# Side chain by side chain: a minibinder for a Nocardia protein

The target is the DUF6924 domain-containing protein from Nocardia niwae: MKRQRPPARFLIQVIPGERTGAEPEPPSSTIEEAAGPLLVRTSFEQPDEWARLLQALEGGSEHYQSITVIDNRAYTGFTADQIQARIGHDDEGRPASTLVLIADEWALASAEFPLLAVNNVPDDDDNPFRITLAAAGSFVVNLKLANTGFGQWGCGVDINGVYREEHY

The starting design is a three-helix minibinder of 73 residues: QLEEYLGYLSRMRNGMLDSARRRAARLEASGDPADQEFAAYIRRVLRKAAGTDAERHRRLVREYLEENARLNQ

Structure prediction before any mutation:
Amino acid sequence: MKRQRPPARFLIQVIPGERTGAEPEPPSSTIEEAAGPLLVRTSFEQPDEWARLLQALEGGSEHYQSITVIDNRAYTGFTADQIQARIGHDDEGRPASTLVLIADEWALASAEFPLLAVNNVPDDDDNPFRITLAAAGSFVVNLKLANTGFGQWGCGVDINGVYREEHY
Amino acid sequence: QLEEYLGYLSRMRNGMLDSARRRAARLEASGDPADQEFAAYIRRVLRKAAGTDAERHRRLVREYLEENARLNQ
Repeated sequence: MKRQRPPARFLIQVIPGERTGAEPEPPSSTIEEAAGPLLVRTSFEQPDEWARLLQALEGGSEHYQSITVIDNRAYTGFTADQIQARIGHDDEGRPASTLVLIADEWALASAEFPLLAVNNVPDDDDNPFRITLAAAGSFVVNLKLANTGFGQWGCGVDINGVYREEHY
Repeated sequence: QLEEYLGYLSRMRNGMLDSARRRAARLEASGDPADQEFAAYIRRVLRKAAGTDAERHRRLVREYLEENARLNQ
């Protein structure tokens, strides 16, 4: 299988991963006020595991830079549907976030952090699936670029329903 | 260069599509109904991907040009 070698310069340049604040105040930690790809914590019984996940995001690939982390106990135990119901919409009625990654108890129980990926593109019903944190950076980038669809990644899950990093 | 970038993205996309095609074929050959259901899902995903190739190309070119314009400010 051919190894994937993105030009690092292009990936950084093509994904302006910063949410440039249009607002003078810091963004809220609520789903309603967030935009872009979301990572929502729904389990709070694993503080050490959550801290390790955050360290991996901060020390990892620049691909993670566009992910908005929602770390708020108000969302304890929320399902994908409950999270999607909270996503804000812009002035034209479009959802502020088209991708949700959920850090639930199952995800935090493994050092690979198999997050639940949920599609929120309107009129698009691709099935949710699990994706490891290591693979999530490339996943988010390729969706933002529209190089791949959400469902293409879900087709690659292993026997346990988890998409792991592939080298193309 | 734009061509190298598009080439890399095409290899990524096409590799995933090829892998999905092979998996659907294996699952369709299985006698397990759950495998048949997943294969049907994969086939729907593959049909959707084929219908977006021209749009995808245009979007990738636009993103590349916009990023270059931003960097040359």

The site centers on the target's stretch from Leu145 to Val157, where hydrophobic Leu145, Trp153 and Cys155 mix with polar Asn147 and Gln152. All three binder helices reach this stretch. The first also meets the target's N-terminal segment, from Gln4 to Phe10, and the second meets an acidic target loop carrying Asp124 and Asp126. Every structure and binding outcome here comes from computation, not from experiment.

Trial 1. Y8I/R11L changes the binder's first helix, where Tyr8 lies along target residues Gln4 to Pro7 and Arg11 has no consistent partner. If the binder is given this pair, it is predicted to bind far worse than the starting design. The variant cannot be placed reliably on the target, so there are no contacts to show which substitution does the damage.

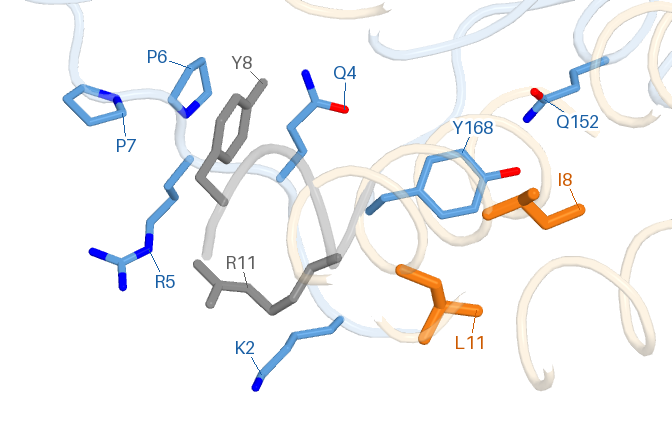
Y8I/R11L laid onto the earlier design's pose, with old side chains in gray, new ones in orange and target residues, including Gln4 to Pro7, in blue. In every panel, a dashed line is a polar contact in that particular model; the text counts only contacts that most of the models share.

Trial 2. Q1G/R23I replaces the binder's Gln1, which has no lasting contact, and its first-helix Arg23, which hydrogen bonds to the target backbone at Cys155 and Val157. Scoring the pair suggests essentially unchanged binding, so the starting design stays. Ile23 only grazes target Cys155 and Gly156, and binder Arg13 loses its hydrogen bond to target Gln152. Gains elsewhere may compensate, including binder Phe38 settling against target Val157.

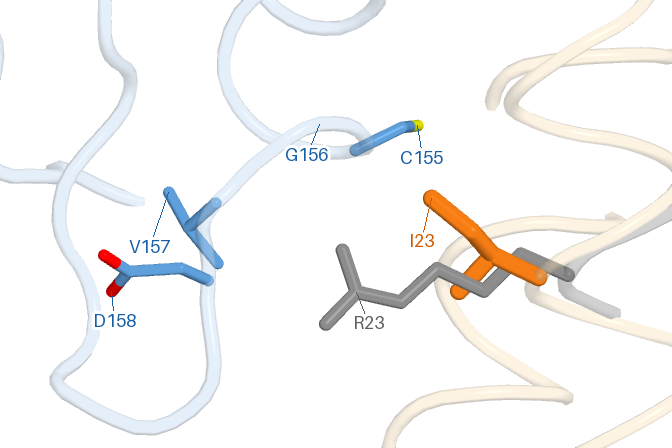
R23I beside target Cys155, Gly156, Val157 and Asp158.

Trial 3. Q1G/F38R combines the same terminal change with one at the binder's second-helix Phe38, which rests on target Cys155. With both in place, the modelled binder appears to match the starting design, and neither is kept. Gly1 stays out of the interface, and Arg38 skims target Gly154, Cys155 and Val157. The aromatic ring seems dispensable, perhaps because binder Ile42 and Val45 also cover Cys155.

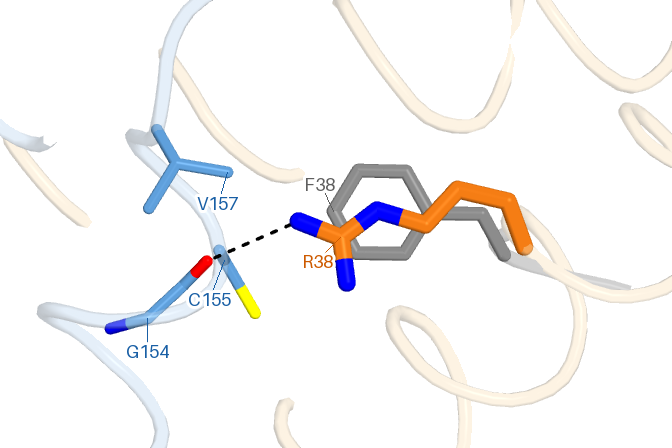
F38R with target Gly154, Cys155 and Val157.

Trial 4. Y8E/F38Q removes two binder rings, one from the target's N-terminal segment and one from its Cys155. Given these substitutions, the binder is expected to bind much as before, and the starting design remains. Neither new side chain holds a contact, and binder Tyr5 and Tyr64 both leave target Phe10. This suggests that the N-terminal contacts contribute little, and that losing Tyr8 does not by itself explain trial 1.

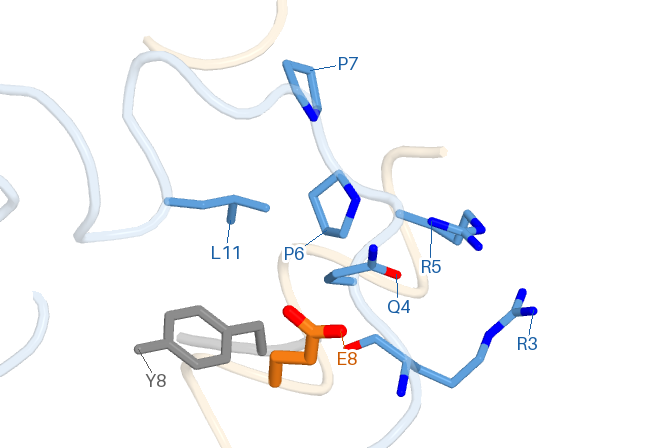
Y8E alongside target residues Arg3 to Pro7 and Leu11.

Trial 5. E67F alters the binder's third helix, where Glu67 brushes target Ile12 and Gln13. The calculation suggests about the same binding, so the substitution is set aside. Phe67 finds no stable partner, and a hydrophobic ring presumably offers little unless it can be buried. Elsewhere, binder Tyr8 gains a hydrogen bond to target Ser138, while binder Arg13 loses its bond to target Gln152.

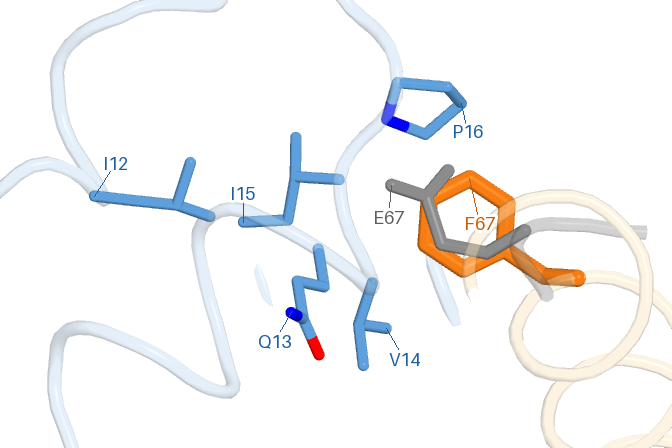
E67F with target residues Ile12 to Pro16.

Trial 6. R23I comes alone this time, removing the binder arginine that bonds to the backbone of target Cys155 and Val157. With it in place, the binder is predicted to stay level with the starting design, which is retained. The binder repositions, leaving Ile23 in slight contact with target Cys155 and Gly156, and its Phe38 again meets target Val157. The arginine's hydrogen bonds therefore look replaceable in this setting.

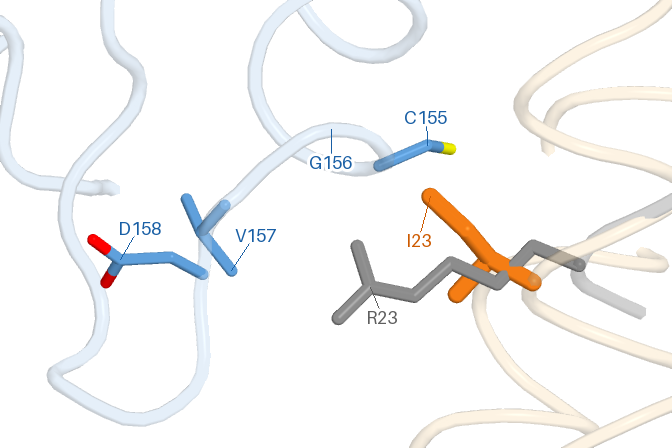
R23I and the target stretch from Cys155 to Asp158.

Trial 7. R59K/Y64F makes conservative changes to the binder's third helix, where Arg59 leans on target Ala146 and Tyr64 on target Phe10. If the binder takes both, its computed binding hardly changes, and they are not carried forward. Lys59 has no regular partner, and Phe64 only just reaches target Gln13. Neither original contact appears to bear much of the load.

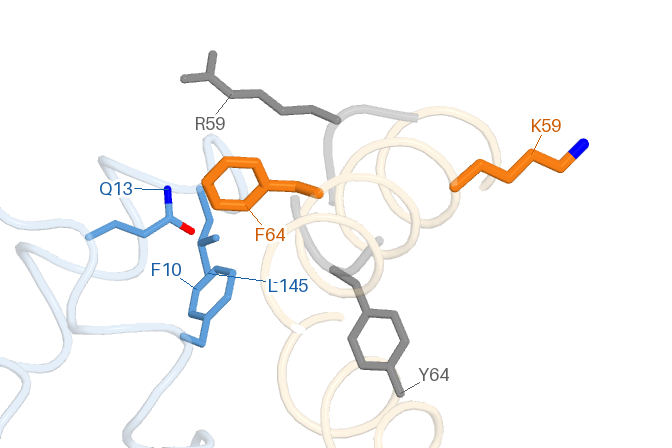
R59K/Y64F with target Phe10, Gln13 and Leu145, the old binder laid onto the new pose.

Trial 8. M12P puts proline into the binder's first helix in place of a methionine that sits against target Trp153. Scoring it predicts better binding, and this becomes the best design so far. The binder shifts, and Pro12 meets target Tyr168. Binder Arg13 gives up its bond to target Gln152 and lies against Thr148, binder Arg56 adds a hydrogen bond to the backbone of target Asn147, and the contacts with target Phe10 fall away. Proline usually strains a helix, so the benefit may come from how the binder is reseated more than from the side chain's own contact.

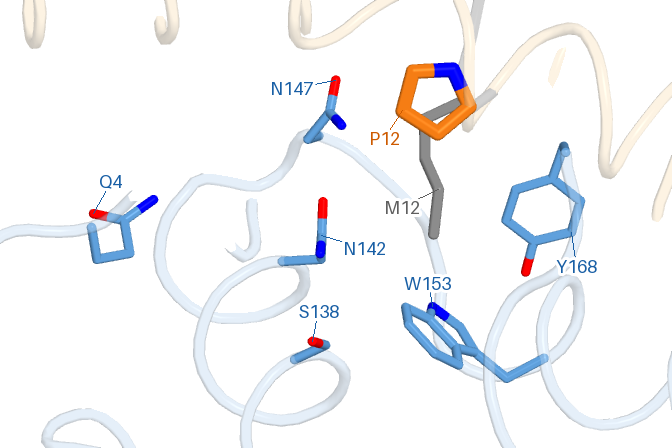
M12P among target residues including Asn142, Asn147, Trp153 and Tyr168.

Trial 9. Y8I/A49S is made on the M12P design, where binder Tyr8 lightly touches target Arg3 and Gln4, and second-helix Ala49 grazes target Gln152. With the pair in place, the modelled binder falls far short of the best design so far. Ser49 hydrogen bonds to Gln152, but Ile8 holds no contact, the pose moves, and binder Arg13 loses its bond to the backbone of target Asn147. That loss may matter. Y8I is also shared with trial 1, and beta-branched isoleucine may sit poorly in this helix, though it is never tested alone.

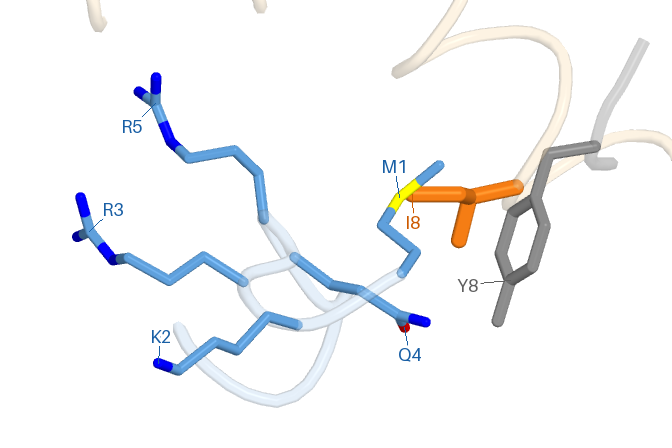
Y8I with target residues Met1 to Arg5.

Trial 10. L17Y/V45I enlarges two binder residues: first-helix Leu17, which contacts target Gln152, and second-helix Val45, which nestles against target Gly151, Gln152 and Cys155. If the binder is given both, it is expected to bind far worse. Ile45 keeps the same partners, while Tyr17 has none. The binder shifts, and despite some new packing, its Arg56 loses its hydrogen bonds to target Asn147. Added bulk near Gln152 may push the binder out of position, but either substitution could be responsible.

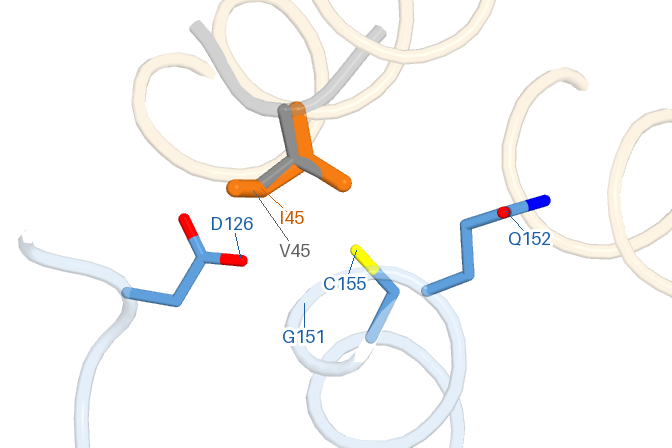
V45I with target Asp126, Gly151, Gln152 and Cys155.

Trial 11. L9I/R44H changes the binder's first-helix Leu9, which lies against target Asn147 and bonds to it through its own backbone, and second-helix Arg44, which has no settled partner. Scoring suggests poorer binding, so the M12P design stands. Ile9 preserves the Asn147 contacts, His44 touches and hydrogen bonds to target Asp125, and binder Lys48 gains a salt bridge to that aspartate. These contacts do not explain the decline.

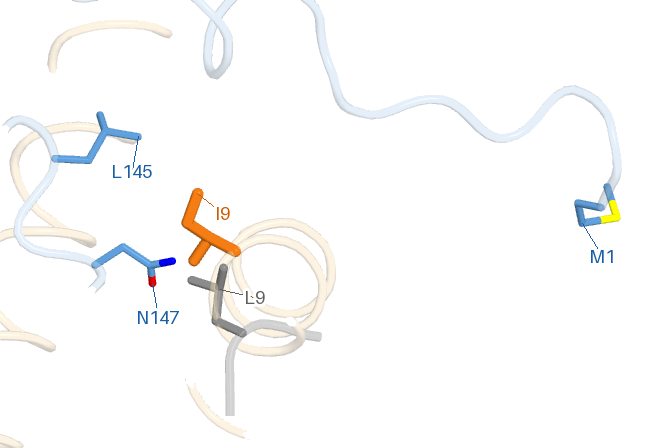
L9I with target Met1, Leu145 and Asn147.

Trial 12. R23A/R56V removes two binder arginines: Arg23, bonded to the target backbone at Cys155 and Val157, and third-helix Arg56, bonded to both the side chain and backbone of target Asn147. With these in place, the binder is predicted to trail the best design so far by a wide margin. No dependable binding arrangement emerges. Since the starting design tolerates R23I, suspicion falls on Val56, whose side chain cannot hydrogen bond, although Ala23 may contribute.

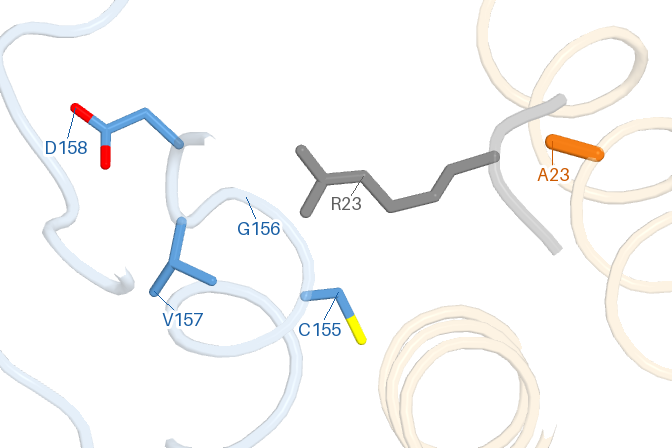
R23A with target Cys155 to Asp158, the variant laid onto the earlier design's pose.

Trial 13. K48L/R56Q replaces the binder's second-helix Lys48, which forms salt bridges with target Asp124 and Asp126, and again takes Arg56 away from target Asn147. Given this pair, the binder is computed to bind far worse, and its position on the target becomes uncertain. Leucine cannot pair with the acidic loop, and glutamine is shorter than arginine and uncharged. Either loss could account for the result.

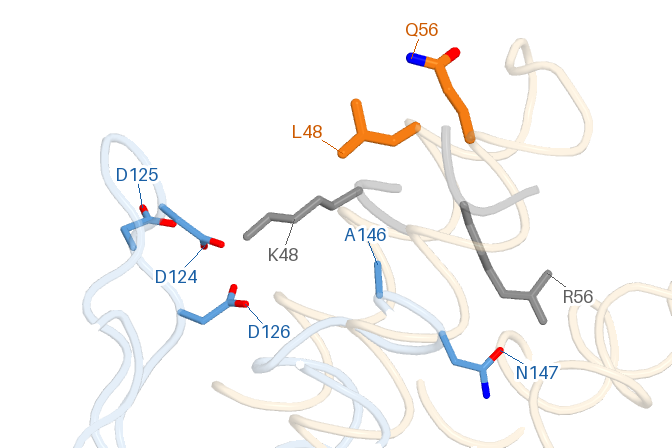
K48L/R56Q laid onto the earlier design's pose, with target Asp124 to Asp126, Ala146 and Asn147.

Trial 14. A20M/A54S changes two binder alanines: first-helix Ala20, just within reach of target Cys155, and third-helix Ala54, which has no regular contact. Scoring points to better predicted binding, and both join M12P in the best design so far. Met20 lies across target Gln152 and Cys155, while Ser54 remains unengaged. As the pose adjusts, binder Leu17 leaves Gln152, binder Phe38 meets Cys155, and binder Arg13 bonds to the side chain of target Asn147 instead of its backbone. Flexible methionine plausibly fills space that alanine leaves open, though its effect is not isolated.

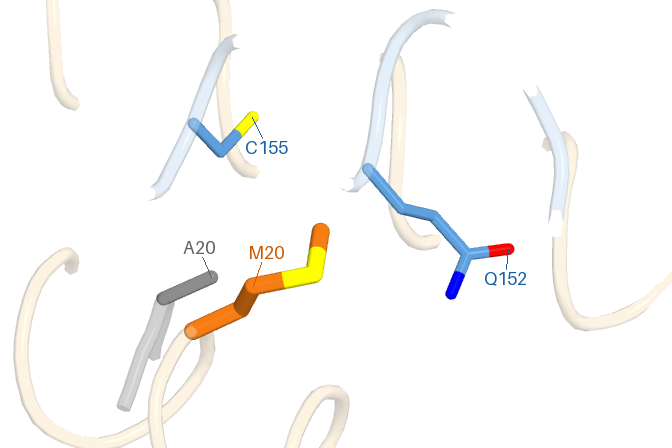
A20M with target Gln152 and Cys155.

Trial 15. L71Y changes a leucine near the binder's C-terminus that makes no sustained contact with the target. With it in place, the modelled binder appears to underperform the best design so far severely, and it cannot be positioned with confidence. The contacts offer no explanation, though the larger ring might disturb the binder's own fold.

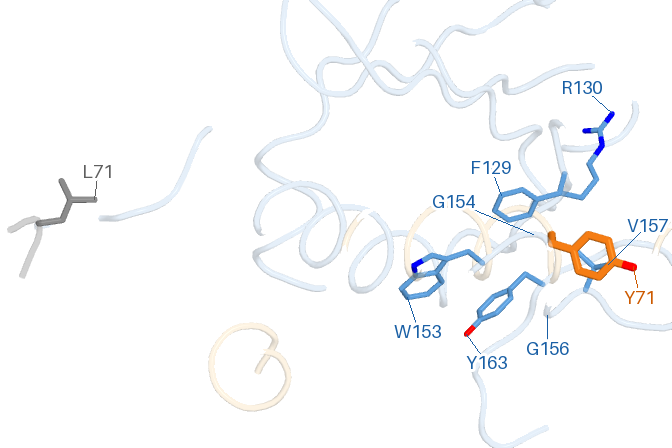
L71Y laid onto the earlier design's pose, with target residues including Phe129, Trp153 and Tyr163.

Trial 16. R13Q/M16Y alters neighboring turns of the binder's first helix, where Arg13 hydrogen bonds to target Asn147 and Met16 rests on target Gln152 and Trp153. If the binder receives both, predicted binding drops sharply, and the pair is discarded. Tyr16 bonds to the backbone of Gln152 and Trp153, but the binder's new Gln13 has no partner, the pose changes, and binder Leu60 leaves target Leu145. The new hydrogen bonds may be too little to offset the losses at Asn147 and Leu145, or the rigid ring may itself displace the helix.

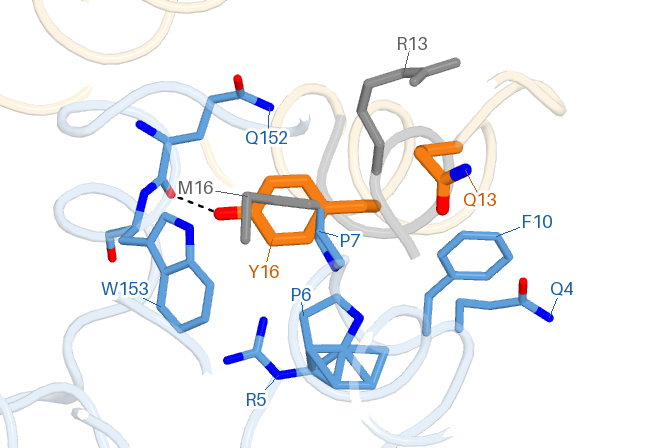
R13Q/M16Y with target residues including Phe10, Gln152 and Trp153, the old binder laid onto the new pose.

Trial 17. P12F/T52F replaces binder Pro12, which by now has no consistent contact, and Thr52, which sits in the loop between the second and third helices and brushes target Ala146. Scoring the pair predicts better binding, and both are kept. Phe12 fits against target Asn142, Trp153 and Tyr168, and Phe52 against target Asn147. Binder Tyr5, Leu9 and Met16 gain contacts with target Leu145, Asn147 and Thr148, respectively. A ring at position 12 probably suits its aromatic neighbors, and removing proline may steady the helix, but the credit belongs to the pair.

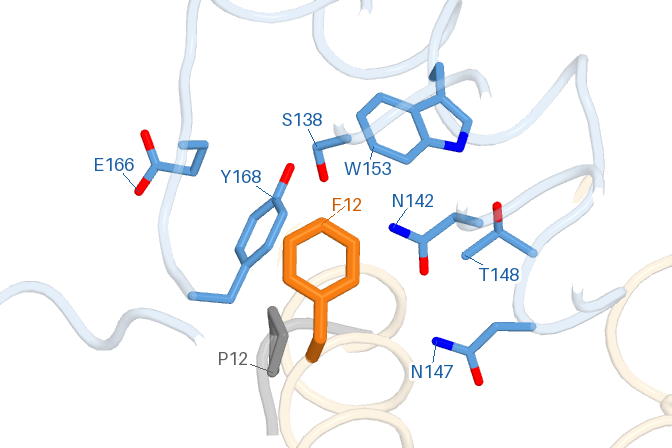
P12F with target residues including Asn142, Trp153 and Tyr168, the old binder laid onto the new pose.

The best design overall carries M12F/A20M/T52F/A54S. It has a confidently modelled interface and is predicted to bind far better than the starting design. Its sequence is: QLEEYLGYLSRFRNGMLDSMRRRAARLEASGDPADQEFAAYIRRVLRKAAGFDSERHRRLVREYLEENARLNQ

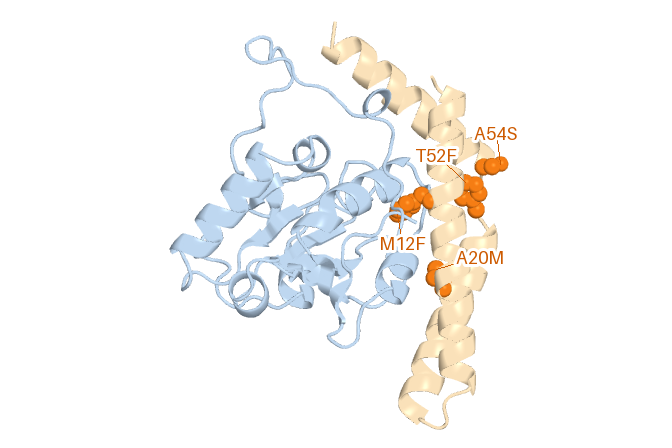
The whole final complex, with the target in pale blue, the binder in pale orange and the side chains that differ from the start as orange spheres.

The predictions favor a binder that surrounds target Asn147 with both hydrogen bonds and close packing. In the final design, binder Arg13, His57 and the backbone of Leu9 supply the bonds, with Phe52 alongside. They also favor hydrophobic cover nearby: an aromatic ring at binder position 12 for target Trp153 and Tyr168, flexible methionines at 16 and 20 around target Gln152, and compact Val45 by target Gly151 and Cys155. A positive charge at binder position 48 complements target Asp124 and Asp126. Most of these preferences are inferred from paired substitutions.

The computed results argue against removing binder Arg13, Lys48 or Arg56, even though Arg56 is not among the final contacts. They also counsel caution with isoleucine at position 8, tyrosine at 16, 17 or 71, and the L9I/R44H pair. Binder positions 1, 23, 38, 59, 64 and 67 tolerate the changes made to the starting design, without benefit. Extra hydrogen bonds alone do not ensure a predicted gain: the favored designs add hydrophobic contact while keeping their hold on target Asn147.